Biochemist: A phenylalanine sits on a helix of our target, a (2Fe-2S) ferredoxin domain-containing protein from Variovorax, and a nanobody is modelled against the surface around it.

The target sequence is: MSHSPPLVEIKLSGVVLVCGDCEERSDGPTKLKAKQVRKELKRDLVHVPGRLRVVQSTCLGLCPKKAMALVAVAGGHAPVAAEVCRDDDVADFAKALSRSIR

The starting nanobody is: QVQLVESGGGSVQAGGSLRLSCAASGSTISSNDMAWFRQAPGKGREGVAVIAASGKRFDAVKGRFTISQDNAKNTLYLQMNSLKPEDTAMYYCAAATPTSGGRFYGHEDGYNYWGQGTQVTVSS

The predicted pose of the binder on its target:
């Protein structure tokens, strides 16, 4: 029997995970939805070198009160996390990533 | 005003251990988001381990580095085991006083107060 097929190459340099479970918690965010946060992040991160894919995830283990969890993982960089309460926090996170992942 | 002073850095051979200390004054460390960062030559500053004010802990160097606090001494620690040459860097203690709004963990923009750093050098 032949070996397993080789790994498939992808263009992805990293990911930003947006917690989809946070908005379902009774103590979760009051002003943010995962879909809208993903749209904002995609727009704010469009100029970052190396492709960052913004995706929805299940629980990220943070479970912040009145907030949504975000995690970014990119090759060559330590993971970062955020607890965001409003759109300004999401924009600040995108700006911070843009400075770090250049 | 939070003041942070790191100590415990030095030179060690690969496989060795070091324990870094960060003495804090001007605020209680248990009331702040606390973290260790490192910066290797030619690289950006990266988060190593975090204790949020809530008590939650997050590691970037899985299984080898352990962050802890001694609230009685108002001191943050980083236990570093199984050191590798890639761990060579300036190590910084950082703090953020919680305010309303979002929190950033593991990213330098999330922290307001920084120590001077302590050098860790790991030879092969």
């Amino acid at each position: 029997m032949s070996h397993s097929p080789p790994l498939v190459e992808i263009k992805l340099s990293g990911v930003v995970l947006v917690c989809g479970d946070c908005e379902e918690r009774s103590d979760g965010p009051t002003k943010l939805k995962a879909k809208q946060v993903r749209k904002e992040l995609k727009r704010d991160l469009v100029h970052v070198p190396g492709r960052l894919r913004v995706v929805q995830s299940t629980c990220l283990g943070l479970c912040p009160k009145k907030a949504m969890a975000l995690v970014a993982v990119a090759g060559g960089h330590a993971p970062v996390a955020a607890e965001v309460c409003r759109d300004d926090d999401v924009a600040d996170f995108a700006k911070a990533l843009s400075r770090s992942i250049r | 005003q939070v003041q942070l002073v790191e100590s415990g850095g030095g030179s060690v051979q690969a496989g060795g251990s070091l324990r870094l200390s960060c003495a804090a004054s001007g605020s209680t460390i248990s009331s702040n988001d606390m973290a260790w960062f490192r910066q290797a030559p030619g690289k950006g500053r990266e988060g190593v381990a975090v204790i949020a004010a809530s008590g939650k802990r997050f590691d970037a160097v899985k299984g080898r580095f352990t962050i802890s606090q001694d609230n009685a001494k108002n001191t943050l620690y980083l236990q570093m085991n199984s050191l590798k040459p890639e761990d060579t860097a300036m190590y910084y203690c950082a703090a953020a006083t919680p305010t309303s709004g979002g929190r950033f963990y593991g990213h330098e923009d999330g922290y307001n107060y920084w120590g001077q750093g302590t050098q860790v050098t790991v030879s092969s």

How do they meet?

Structural biologist: Every structure and outcome here is a prediction, and nothing about binding has been measured. Numbering is sequential along each chain, with no antibody scheme. The nanobody's CDR3 runs along the target strand spanning V80 to E83 and against the helix carrying that phenylalanine, F93, along with D89, A96 and R99. CDR2 reaches the target loop at L62. Each trial makes one replacement in the parent, the best design so far.

Biochemist: What does the first trial, S100->N in the nanobody's CDR3, do?

Structural biologist: The calculation is essentially indifferent, so the parent stays. The serine has no steady contact with the target, and the asparagine only grazes the target's C85. This position seems peripheral to the interface.

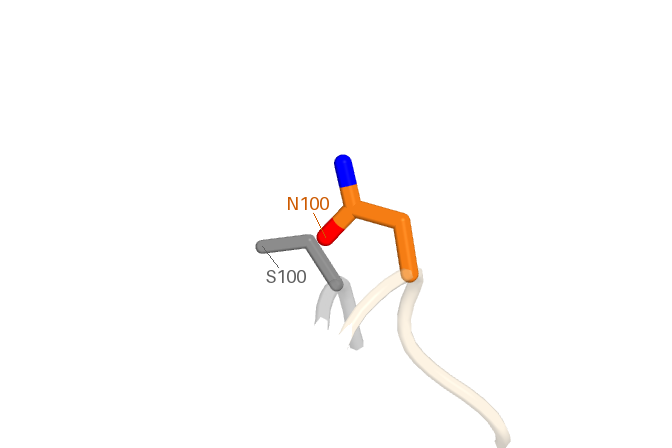
The nanobody's S100->N, with no target residue near enough to draw; close-ups show the old side chain in gray, the new in orange and target residues in blue. Each close-up shows one of several predicted models, with close polar atoms joined by dashes; the text goes by what most predictions agree on, which may be fewer bonds.

Biochemist: And F104->Y, also in CDR3?

Structural biologist: It is disfavored by the calculation. Both rings rest against the target's A82, D92 and F93. The tyrosine adds a hydrogen bond to the backbone of target D89, and the nanobody's K56 gains packing against target L62. Those gains don't explain the result, though the hydroxyl may cost more to accommodate than its bond returns.

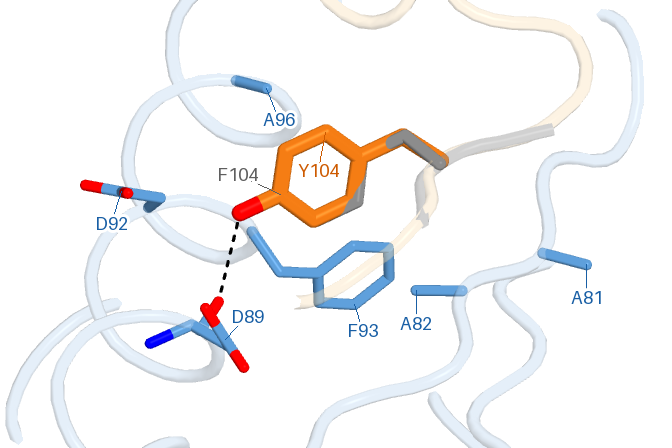
F104->Y among target residues A82, D89, D92 and F93.

Biochemist: Next door, how does Y105->L fare?

Structural biologist: The calculation strongly disfavors it. The tyrosine pairs backbone to backbone with target A81, lies against A81 and E83, and hydrogen-bonds to E83. With leucine, no reliable pose emerges. Leucine has neither the flat ring nor the hydroxyl, and either could matter.

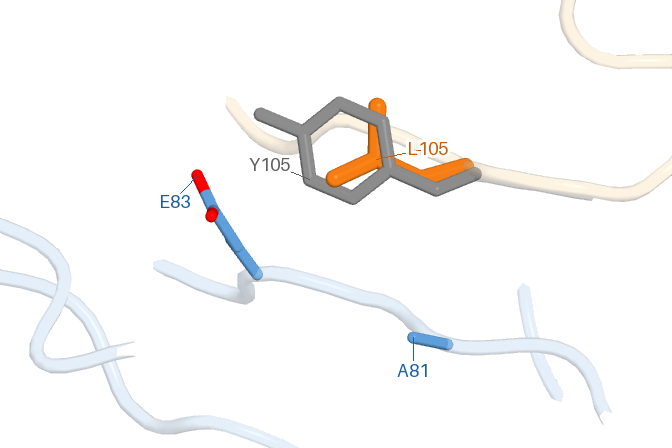
Y105->L beside target A81 and E83.

Biochemist: What about G106->N?

Structural biologist: Strongly disfavored by the calculation, and the complex can't be placed with confidence. The glycine only brushes target P79 and V80. There may be no room for a side chain, or the loop may need backbone angles that glycine adopts most easily.

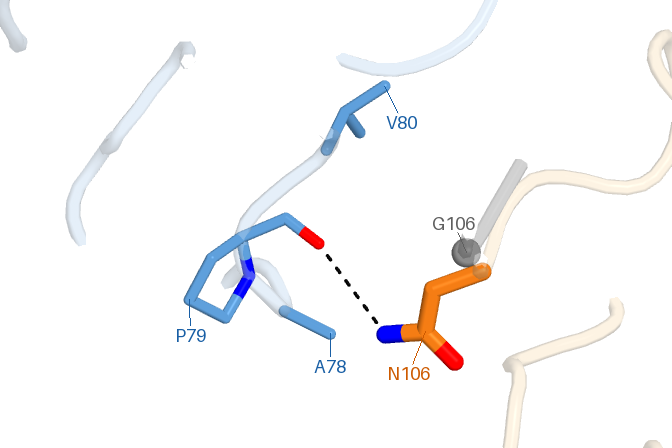
G106->N near target A78, P79 and V80.

Biochemist: CDR3 has another glycine. What happens with G102->E?

Structural biologist: That too is heavily disfavored, with no trustworthy pose. The glycine's backbone hydrogen-bonds to target D89. Glutamate would bring bulk and negative charge close to the target's acidic D89 and E83, and this trial can't separate crowding from repulsion.

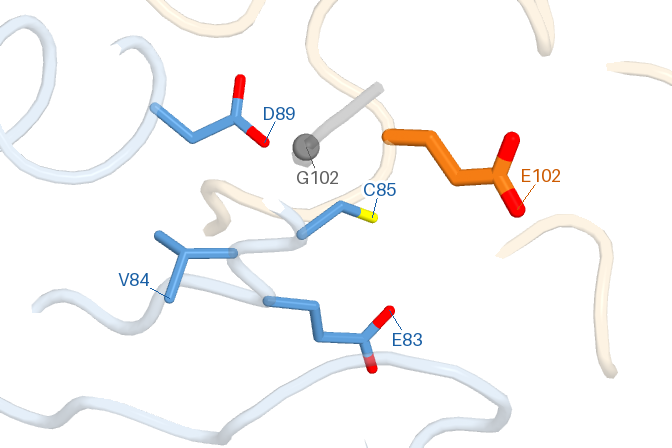
G102->E, laid onto the parent's pose, with target E83, V84, C85 and D89.

Biochemist: Suppose the replacement is Y105->S?

Structural biologist: The calculation disfavors it by a wide margin and settles on no convincing arrangement. Serine retains a hydroxyl, but on a stub that probably can't cover target A81 or reach E83 as the tyrosine does.

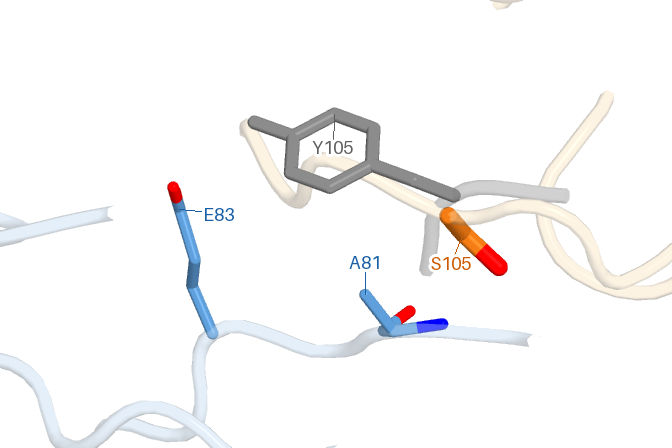
Y105->S, laid onto the parent's pose, beside target A81 and E83.

Biochemist: And F104->L?

Structural biologist: This one is favored by the calculation and becomes the parent. The phenylalanine lies against target A82, D92 and F93, whereas leucine keeps only F93. A smaller nonpolar side chain may fit more comfortably, retaining the hydrophobic contact without pressing on the charged D92. That would also suit the result with tyrosine.

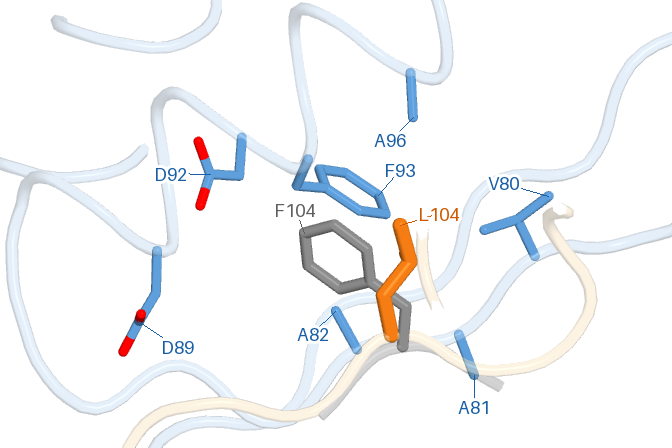
F104->L with target A82, D92, F93 and their neighbours.

Biochemist: With L104 in place, what comes of D109->E, further along CDR3?

Structural biologist: The calculation disfavors it, so the aspartate stays. Both acids form a salt bridge with target R99, and the longer glutamate also packs against that arginine. The contacts offer no clear reason for the setback.

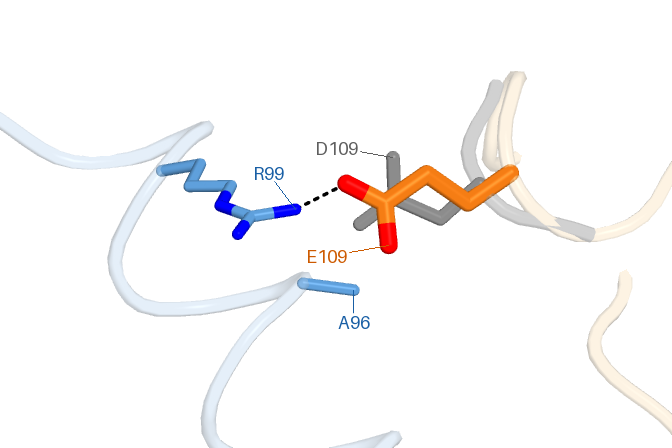
D109->E beside target A96 and R99.

Biochemist: How about H107->L in the same loop?

Structural biologist: It is favored, and the parent now carries both L104 and L107. Histidine rests on target V80 and A96 and hydrogen-bonds to the backbone of A96 and to the target's own S100. Leucine gives up those bonds, keeps the packing and adds target F93. I infer that filling this nonpolar patch between strand and helix is worth more than the polar contacts.

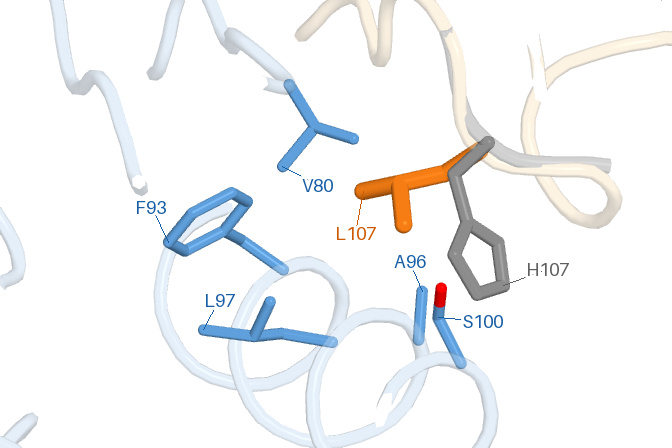
H107->L among target V80, F93, A96, L97 and S100.

Biochemist: What does the calculation make of R103->W, also in CDR3?

Structural biologist: It strongly disfavors the replacement and finds no dependable pose. The arginine pairs its backbone with that of target E83 and packs against that residue. Tryptophan removes a flexible, positive side chain from an acidic neighbourhood and substitutes a rigid, bulky one, which may disturb the pairing.

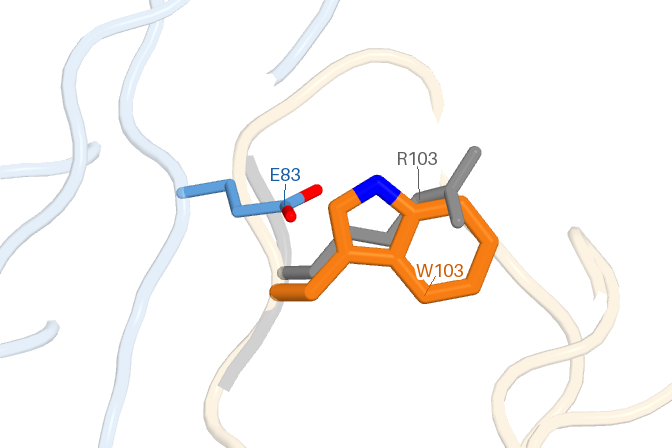
R103->W beside target E83.

Biochemist: And L107->N?

Structural biologist: Heavily disfavored by the calculation. Asparagine keeps the contact with target V80 and restores a hydrogen bond to the backbone of A96, but loses leucine's packing on F93 and A96. Since the two side chains are similar in size, this supports a preference for nonpolar surface here.

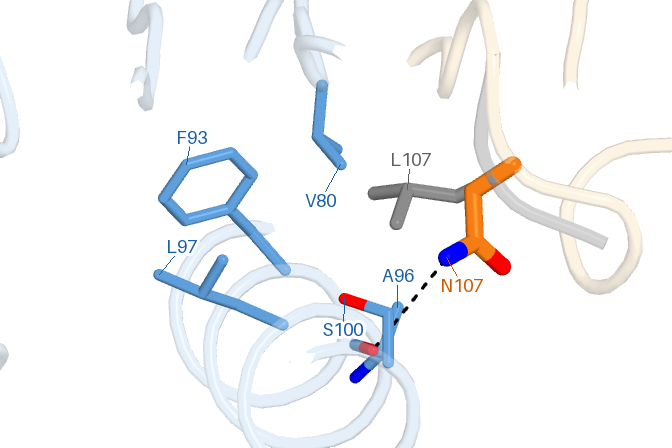
L107->N among target V80, F93, A96, L97 and S100.

Biochemist: What happens with G106->S?

Structural biologist: The calculation comes down strongly against it, and the pose becomes uncertain. In this parent the glycine just skims target V80. Even a small side chain is poorly tolerated, so a light contact evidently doesn't mean a position is free to vary.

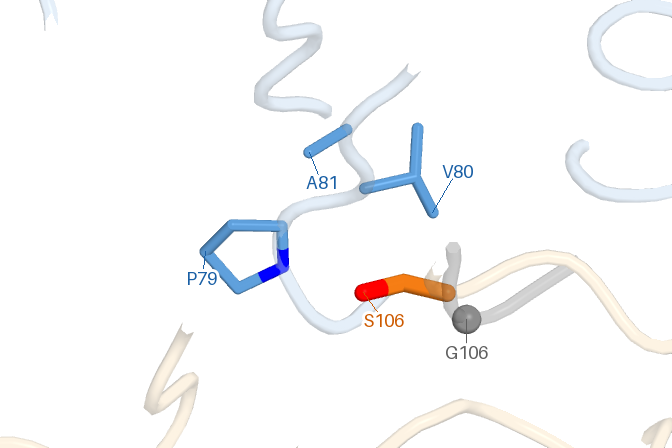
G106->S near target P79, V80 and A81.

Biochemist: How does Y105->R do?

Structural biologist: It is strongly disfavored, again without a reliable pose. Arginine could in principle form a salt bridge with target E83, but opposite charge apparently can't substitute for the tyrosine's combination of packing on A81 and E83 and hydrogen bonding to E83.

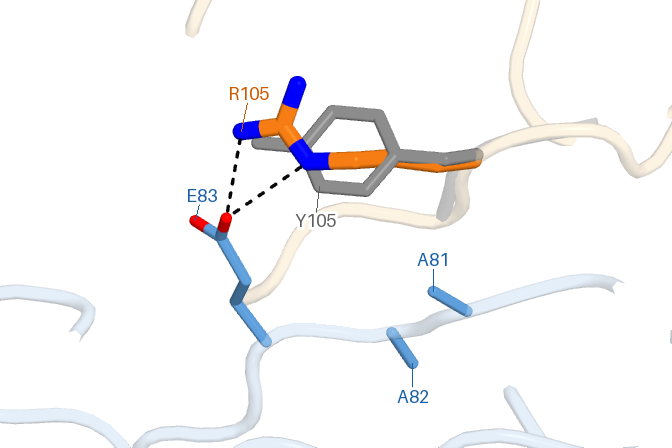
Y105->R beside target A81, A82 and E83.

Biochemist: What about D109->E on the present parent?

Structural biologist: Here the calculation favors it, and E109 is carried forward. Aspartate and glutamate both pack on target A96 and form the salt bridge with R99, while the nanobody's R103 loses its packing against target E83. None of that explains the gain. The parent has acquired L107 since this replacement was disfavored, so perhaps the loop now sits in a way that suits the longer acid.

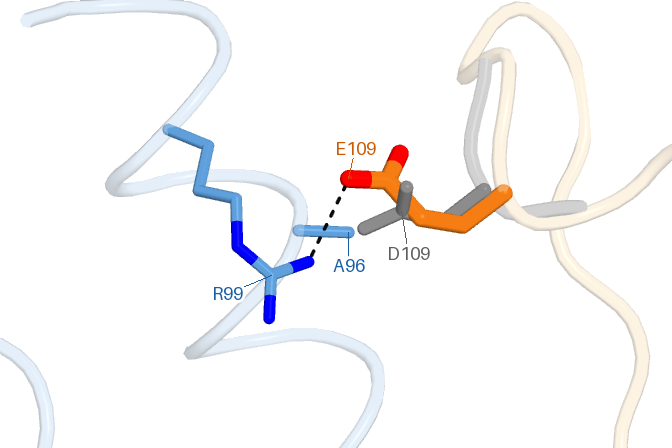
D109->E in the L107 parent, beside target A96 and R99.

Biochemist: And G106->R?

Structural biologist: The calculation disfavors it sharply and gives no credible pose. The glycine's slight touch on target V80 seems too little to account for that. With asparagine, serine and arginine all faring alike, tight space or backbone shape is the likelier constraint.

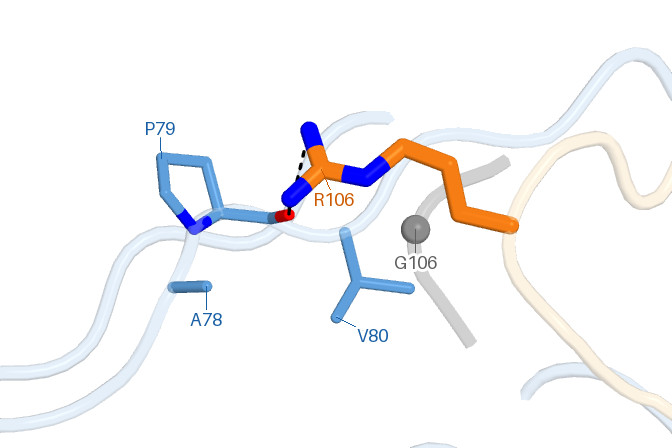
G106->R near target A78, P79 and V80.

Biochemist: What is the outcome of Y105->M?

Structural biologist: It is strongly disfavored, although there is a pose to inspect. Methionine keeps the backbone pairing with target A81 and packs along A81, A82 and E83, and the nanobody's R103 gains a salt bridge to E83. The tyrosine's hydrogen bond to E83 is gone, however. Taken with the other variants, this suggests the position needs a ring that presents a hydroxyl, though no trial isolates either feature.

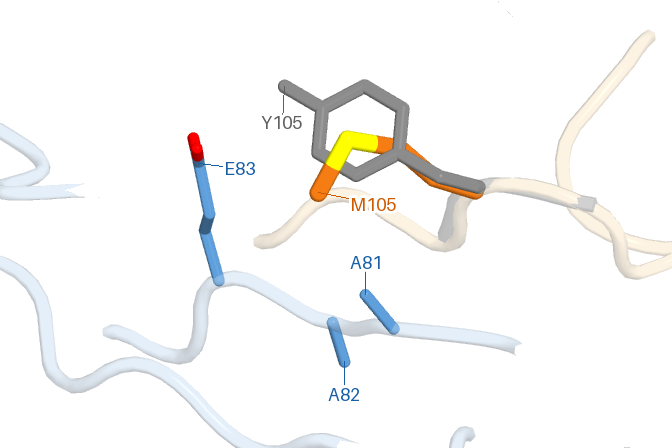
Y105->M along target A81, A82 and E83.

Biochemist: How is R103->Y received?

Structural biologist: The calculation heavily disfavors it. The backbone pairing with target E83 survives, so the contacts don't account for the drop. Like tryptophan, tyrosine trades a positive charge for a ring near the target's E83, D89 and D92, and the loss of that broad attraction may be responsible.

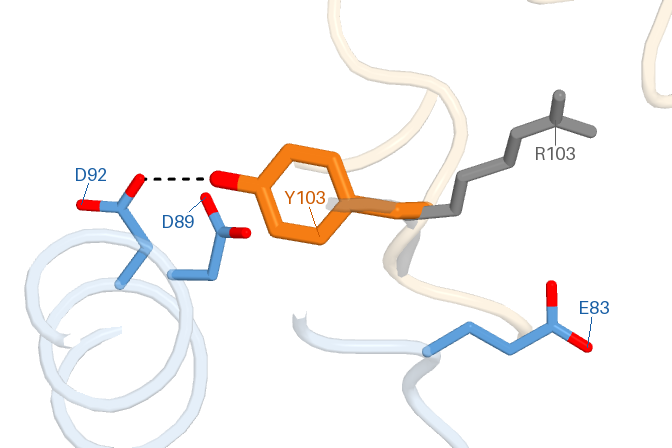
R103->Y with target E83, D89 and D92.

Biochemist: And the nanobody's S100->N on this parent?

Structural biologist: It is neither favored nor disfavored to any clear degree, and the serine stays. Both side chains only graze target C85, which fits a position at the margin of the site.

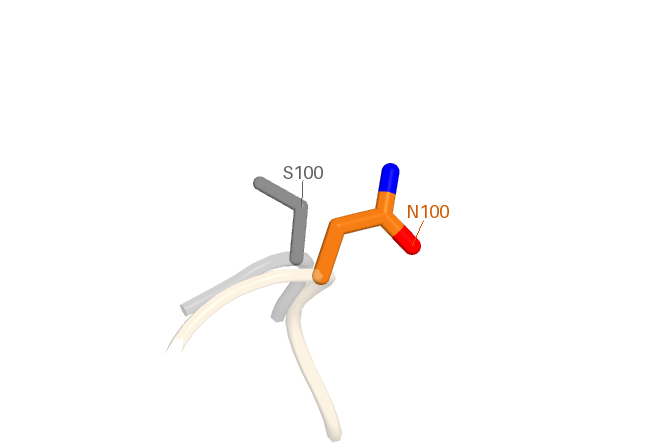
The nanobody's S100->N, with no target residue close enough to be drawn.

Biochemist: What does L104->W do?

Structural biologist: The calculation strongly disfavors it. Leucine touches just target F93, while tryptophan spreads over A82, D89, D92 and F93. Elsewhere, the nanobody's K56 and F58 lose their packing on target L62, and its A60 leaves target A78. Instead, its E46 meets A78, F58 meets P79, and K56 forms a salt bridge with E83. The large ring appears to shift the whole nanobody, so extra local contact comes at a price elsewhere.

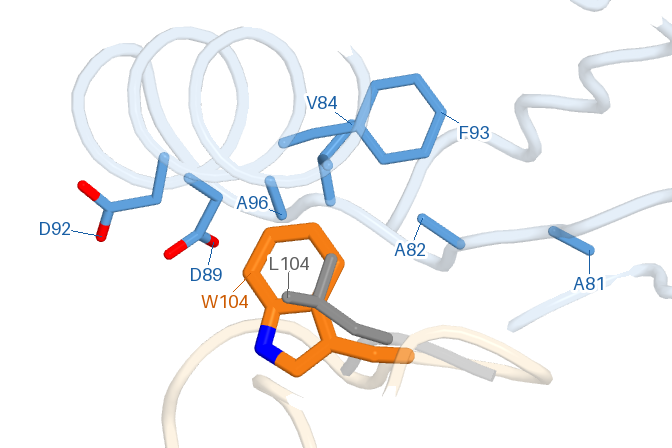
L104->W among target A82, D89, D92, F93 and their neighbours.

Biochemist: Which design comes out best overall?

Structural biologist: The one carrying F104->L, H107->L and D109->E. The calculation favors it strongly over the start, and its predicted interface is confident.

Its sequence is: QVQLVESGGGSVQAGGSLRLSCAASGSTISSNDMAWFRQAPGKGREGVAVIAASGKRFDAVKGRFTISQDNAKNTLYLQMNSLKPEDTAMYYCAAATPTSGGRLYGLEEGYNYWGQGTQVTVSS

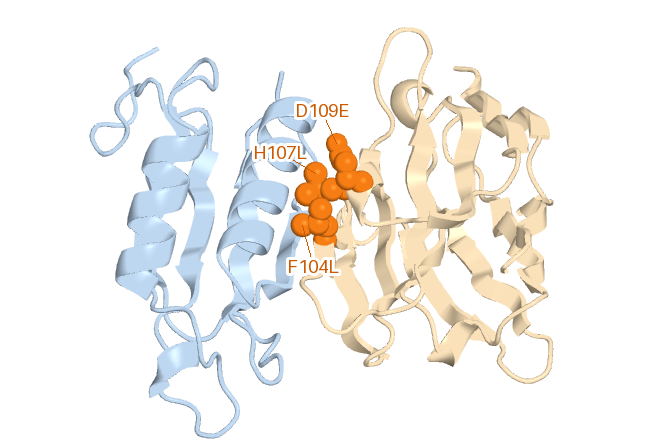
The final complex, with the target in pale blue, the nanobody in pale orange and the side chains that differ from the start as orange spheres.

Biochemist: So what does this target want from a binder?

Structural biologist: The predictions favor a CDR3 that pairs its backbone with the target strand, through R103 to target E83 and Y105 to target A81. Tyrosine is preferred at 105, where it packs and hydrogen-bonds to E83, and arginine at 103, near the target's acids. Glycine suits 102, whose backbone bonds to target D89, and also 106.

Against the helix, they favor medium-sized nonpolar side chains: L104 on target F93, and L107 on V80, F93 and A96. An acid at 109 meets target R99, with glutamate preferred only once L107 is present. The nanobody's K56 and F58 hold the target loop at L62, and its A60 rests on target A78, though no trial varies them.

The predictions weigh against aromatic rings at 103 and 104, polar side chains at 107, glutamate at 102, any side chain at 106, and giving up Y105. On this surface, a close fit appears to count for more than added contacts.